Engineer: What surface does this minibinder cover on its target, the L-2-amino-thiazoline-4-carboxylic acid hydrolase from Methanomicrobium?

Target: MQDFDEKKKAEIRWNIAADFANYMPVVFDEEFRKISAGRCDAKIKEAESKIFSEAAKREKKYALSLNMPVDTAYDVAKTHEFLSSAIFGSEMKLEITKERNDSARITVKSCPLLKTSLERGTDIRITAESCSVYSKTAVKSLNPKYVLVQQKSMCNMDGECELLVIKK

Starting binder: MDPDEIIDKIAKVMKKVFDQFKKTLKDIPKGNKDAVKKFIKELKKIREKMKKAREKNEKNVELQIKLDTFIDFLEYAIIMLEAFLE

Structure prediction before any mutation:
């Protein structure tokens, strides 16, 4: 049994780890670009893409371990929403809407990656690329019957992100 | 060991790594390649310890997620530091 003090301590520890997950694509990107003076931008992009792709593939492992559903577009979207929140923290909030023809819409109004990028003054386009690599790879890994398509992006000046999970 | 104690110890290690990473990045323009190589070796040792902890706790999904996140951080740092050494 956990008392209030134990729940608060667990939340603080969780937030520390989530801060590292949000820090990696923002803080490391910023520091390496400064040191290289632009010389290593292609290598930075390649390394980030590889790391985010591998991280996204692990969502399948976590979903299997937690017995989370992945049979429909709505299932995939909801499972991805939960795992994204577990990795990037509770401020990562995705609203999932079931739509026709076995599809699902993901609406994002609050993104801790974008918030961190704006606070640090980093290049939002790189954050957007990492997010795209991560989210598309995660959906494909959870169930290869589906793909994720970006309709709107806050990183591209839209008021919210809109993503569709649809059959391949 | 208690999963909360494991997370606490790992978080403390990773904060020290992050602070040392920032310090090492400031020393790169000074041309001290030996200091960078030494730090890369430390990062690799910490990575292997984290992988062993992940292996020993494979049924704890929450801890797996945290360890995987920290291992990703270490992998990225190693790749980029090695790239600066050419």

Analyst: A helical, largely hydrophobic face with charged residues around it. The binder lays its first and third helices there, reaching from the target's Arg13 past Phe20 and Phe28 to Ile35. All structures and binding changes here are computed, not measured.

Engineer: How does the first trial, L25V+F84R, fare?

Analyst: It is a poorer predicted binder than the start. Binder Leu25 rests on target Glu31, Phe32 and Ile35, whereas valine reaches only Ile35. Arg84 trades phenylalanine's packing around target Phe32 for a hydrogen bond to the Ile35 backbone and sits near the like-charged Arg39. Lost packing and repulsion may both contribute.

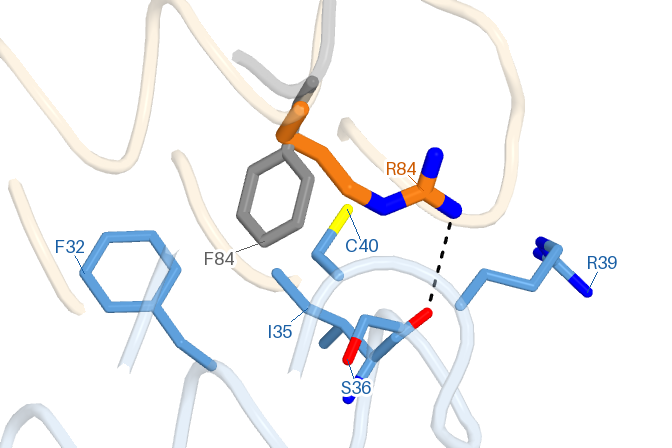
F84R beside target Phe32, Ile35 and Arg39, with the old side chain gray, the new one orange and target residues blue. In every panel, a dashed line is a polar contact in that particular model; a bond that most other predictions lack is treated as absent in the text.

Engineer: What about F70A+F73L, in the third helix?

Analyst: Predicted binding is essentially unchanged. Ala70 gives up target Ala17 and Phe20, while Leu73 keeps Phe20 and Met24 and swaps Phe28 for Pro25. The first helix gains packing on target Phe20 and Met24, perhaps compensating.

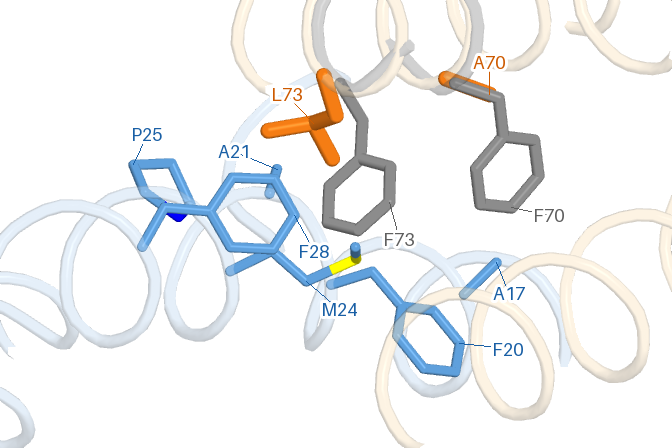
F70A+F73L with target Ala17, Phe20, Met24, Pro25 and Phe28.

Engineer: And K66A+Y76L?

Analyst: The calculation has no real preference. Ala66 loses target Trp14 and only grazes Ala17. Leu76 drops tyrosine's hydrogen bond to target Glu48 and its packing on Met24 and Phe32, but still lies against Phe28, Glu48 and Ile51 and adds Ala47. That hydrogen bond looks dispensable.

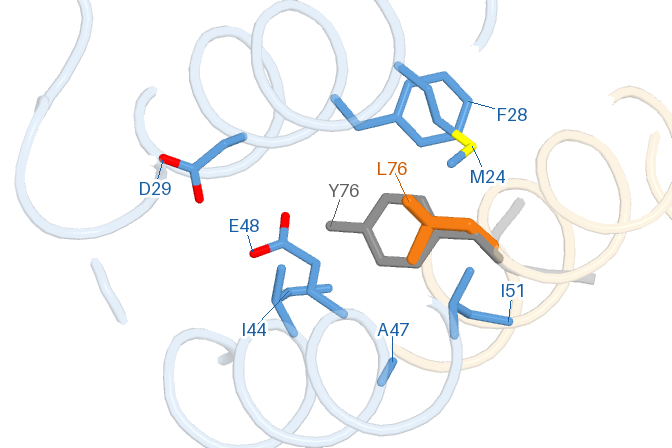
Y76L among target Met24, Phe28, Ala47, Glu48 and Ile51.

Engineer: What does L25W+F70Y do?

Analyst: It leaves predicted binding about level, so the start remains the incumbent. Trp25 keeps target Phe32 and Ile35 but not Glu31, and Tyr70 covers Ala17 and Phe20 just as phenylalanine does. The added bulk finds no new partners.

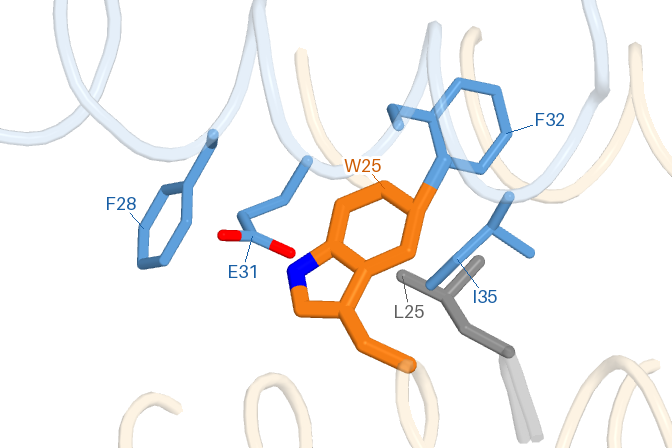
L25W near target Glu31, Phe32 and Ile35.

Engineer: How does E62F+F73Q+Y76L compare?

Analyst: It is favored by the calculation and becomes the incumbent. Binder Glu62 only brushes target Trp14, whereas Phe62 packs against Phe82. Gln73 retains just target Met24, and Leu76 just Glu48 and Ile51. Replacing a charge with a ring beside an aromatic partner plausibly helps, but the mutations' shares cannot be separated.

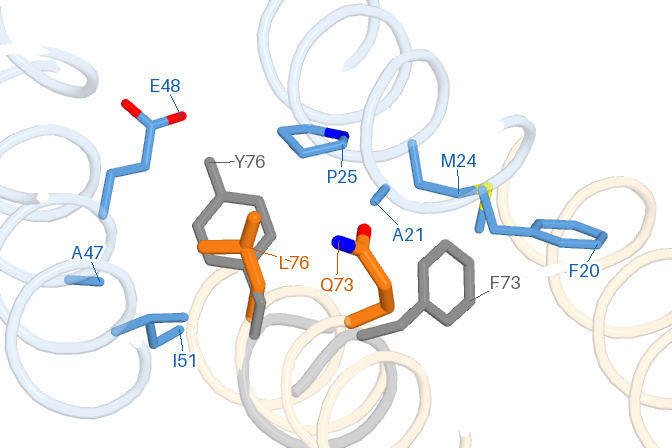
F73Q+Y76L with target Phe20, Met24, Glu48 and Ile51.

Engineer: What happens with I65Y+K66I on that background?

Analyst: The pair is predicted to diminish binding. Tyr65 loses target Ile87 but adds Trp14 and hydrogen bonds to Tyr134 and the Leu83 backbone. Ile66 keeps target Trp14 and loses Ala17. These contacts do not clearly explain the decline.

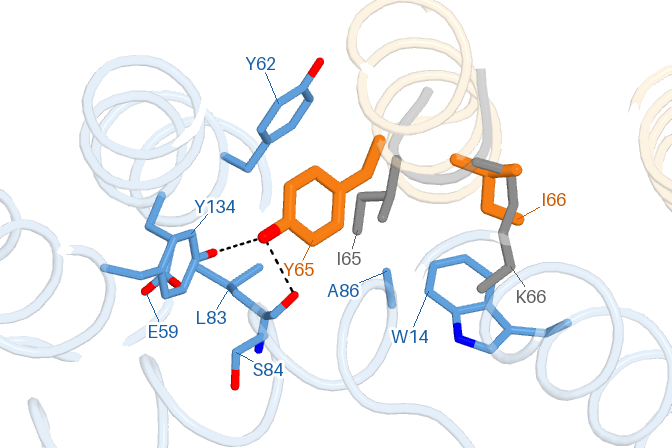
I65Y+K66I with target Trp14, Tyr62, Leu83 and Tyr134.

Engineer: And Q73I+E75Q?

Analyst: This is a better predicted binder, and both mutations carry forward. Where glutamine meets only target Met24, Ile73 also reaches Pro25 and Phe28, a nonpolar patch that should suit a hydrocarbon side chain. Binder position 75 skims target Ile51 before and after, though removing its charge could matter too.

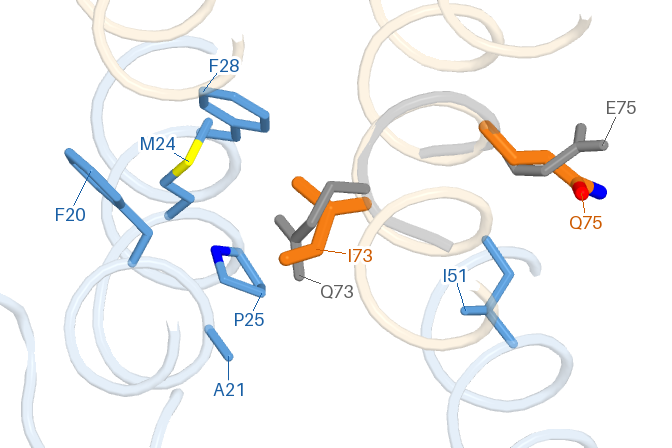
Q73I+E75Q with target Met24, Pro25, Phe28 and Ile51.

Engineer: Where does T69R+M80L land?

Analyst: It is predicted to boost binding and takes over as incumbent. Binder Thr69 scarcely reaches target Ala21 and Ile87. Arginine packs along Trp14, Ala21 and Phe88 and hydrogen-bonds to Asn22 and the Ala21 backbone, so its long stem and polar tip both find partners. Leu80 keeps target Phe32 and Ile44 while shedding Phe28 and Asp29. Arginine seems the likelier contributor, though it is not isolated.

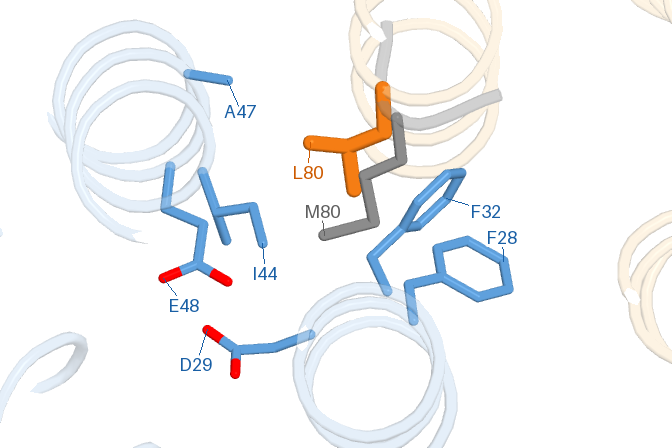
M80L with target Phe28, Asp29, Phe32 and Ile44.

Engineer: What comes of F21M+R69L?

Analyst: It is a far poorer predicted binder. Binder Phe21 spans target Phe28 and Phe32, while methionine holds only Phe28. Leu69 keeps just target Ala21 and cannot make arginine's hydrogen bonds. Aromatic packing and polar anchoring recede together, and either could be costly.

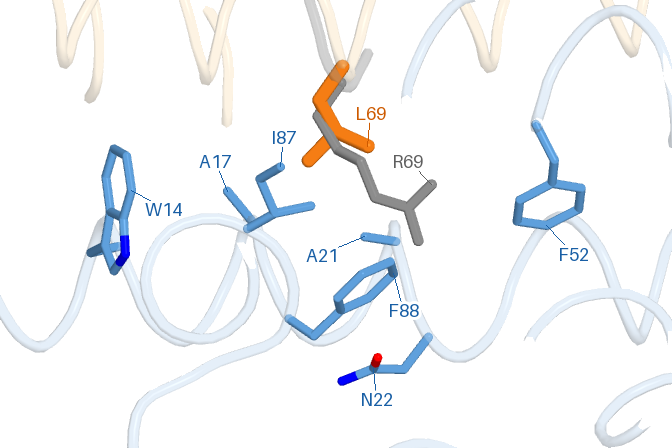
R69L with target Trp14, Ala21, Asn22 and Phe88.

Engineer: How about I7L+D19K+I73M?

Analyst: The combination is disfavored by the calculation. Leu7 settles on target Trp14, which isoleucine only grazes, and binder position 19 has no lasting contact either way. Met73 keeps target Ala21 and Met24 but loses Pro25 and Phe28, so a flexible chain may fill this patch less well. Binder Asp4 also loses its salt bridge to target Arg13.

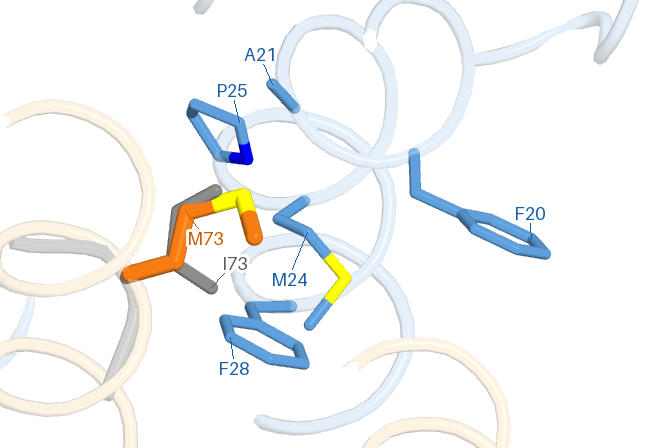
I73M with target Ala21, Met24, Pro25 and Phe28.

Engineer: And I73E+I79W?

Analyst: Together they are predicted to diminish binding. Glu73 likewise loses target Pro25 and Phe28, and it puts a charge against nonpolar surface, probably at a cost in shedding water. Trp79 adds target Lys50 to isoleucine's Ala47 and Ile51, with no net benefit for the pair.

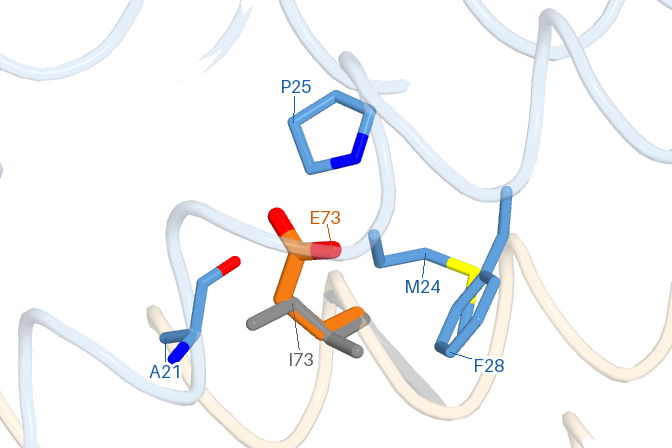
I73E with target Ala21, Met24, Pro25 and Phe28.

Engineer: What is the verdict on F21L+L80I+L81E?

Analyst: It is strongly disfavored by the calculation. Each keeps its target partners: Phe28 and Phe32 for Leu21, Phe32 and Ile44 for Ile80, and Phe32 for Glu81. Elsewhere, binder Ile73 leaves target Phe28, and the Asp4 salt bridge breaks. Contacts hardly explain so large a drop, but a lost ring or a charge beside target Phe32 might.

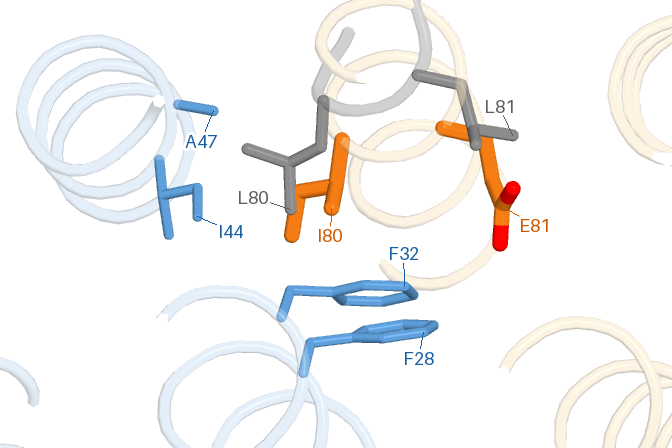
L80I+L81E with target Phe28, Phe32 and Ile44.

Engineer: What about F62L+I65F+Q75M?

Analyst: Predicted binding barely moves, and the incumbent stays. Leu62 keeps target Phe82 but loses Leu66. Phe65 holds target Tyr62 and Ile87, trading Ala86 for Glu59 and Leu83, and Met75 lies on Ile51 as glutamine does. This region appears to accept different hydrophobic shapes.

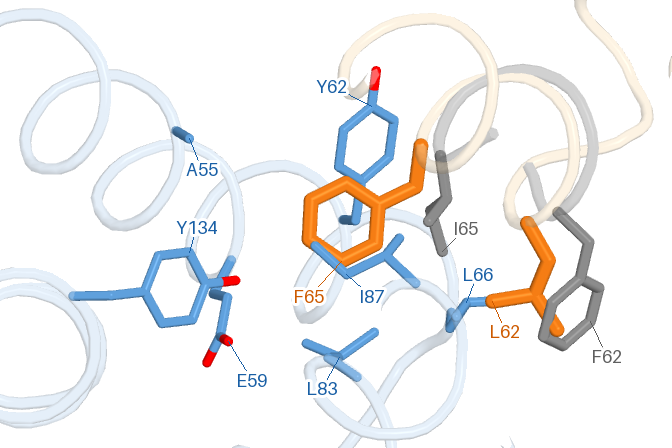
F62L+I65F with target Glu59, Tyr62, Leu66, Leu83 and Ile87.

Engineer: How does A11L+K66M do?

Analyst: The pair is predicted to boost binding, making a new incumbent. Binder Ala11 hardly reaches target Ala17, while leucine extends onto Ile16, Ala17 and Phe20. Met66 adds target Ala17 and Ala18 to lysine's Trp14 contact. Small target alanines plausibly leave room for these hydrophobic chains, though neither mutation is tested alone.

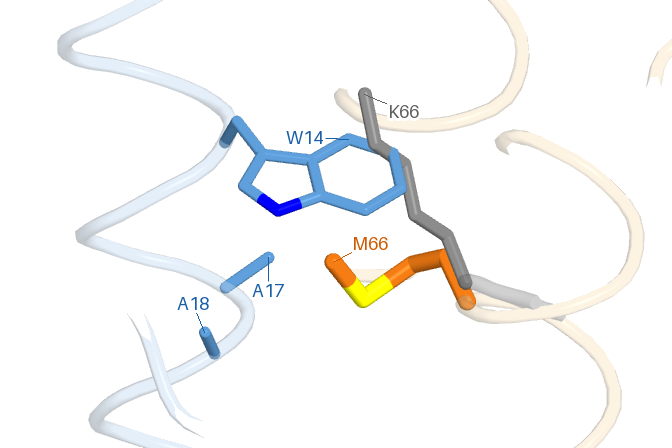
K66M with target Trp14, Ala17 and Ala18.

Engineer: And I7F+L11Y?

Analyst: That gives a poorer predicted binder. Phe7 adds target Ala17 to Arg13 and Trp14, and Tyr11 keeps leucine's partners. Binder Asp4 stops packing on target Arg13, and at the far end binder Pro29 leaves target Ile35. The rings may unsettle the helix, but the contacts give no clear cause.

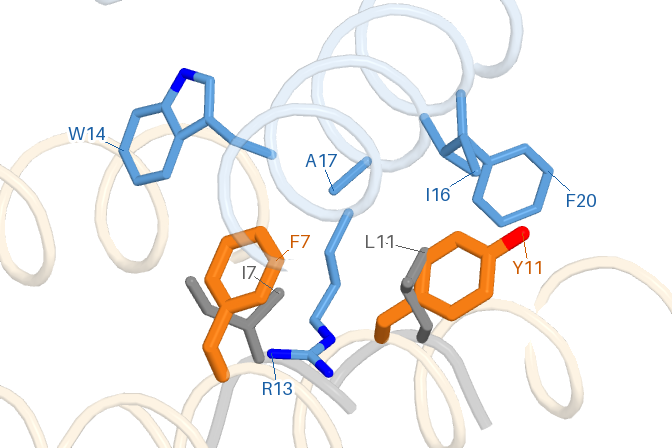
I7F+L11Y with target Arg13, Trp14, Ile16, Ala17 and Phe20.

Engineer: Which design is best overall?

Analyst: The one carrying A11L+E62F+K66M+T69R+F73I+E75Q+Y76L+M80L. It is a far better predicted binder than the start, with a confidently modelled interface.

Its sequence: MDPDEIIDKILKVMKKVFDQFKKTLKDIPKGNKDAVKKFIKELKKIREKMKKAREKNEKNVFLQIMLDRFIDILQLAIILLEAFLE

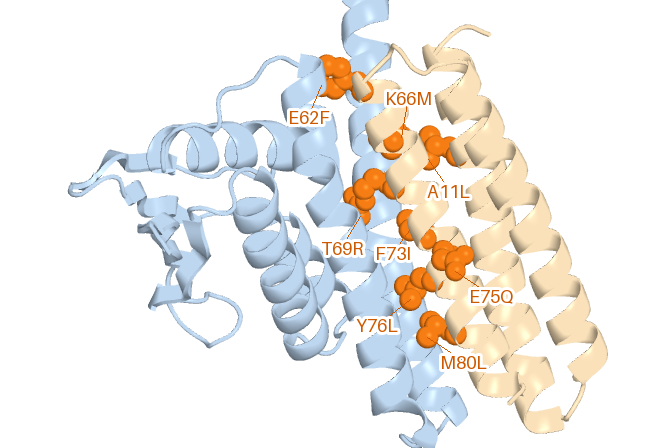
The whole final complex, with the target pale blue, the binder pale orange and side chains that differ from the start as orange spheres.

Engineer: So what does this target want from a binder?

Analyst: The predictions favor continuous hydrophobic coverage with a few polar anchors, though every lesson comes from combined mutations. Binder Leu11 and Met66 cover the surface around target Ala17, and a hydrophobic residue at binder position 62 meets target Phe82. Binder Ile73 fits target Met24, Pro25 and Phe28, and leucine suffices at 76. Binder Phe21, Leu25, Leu80 and Phe84 cover the patch around target Phe28, Phe32 and Ile35.

For anchors, the favored design has binder Arg69 hydrogen-bonding to target Asn22 and nearby backbone. It also keeps salt bridges never mutated directly: binder Asp4 and Asp8 to target Arg13, and binder Asp68 and Asp72 to target Arg58.

The calculation disfavors combinations that replace binder Phe21 or Arg69, put charges at 73, 81 or 84, or place rings at both 7 and 11. It tends to favor side chains that fill nonpolar gaps, while extra bulk on surface already covered brings no predicted gain.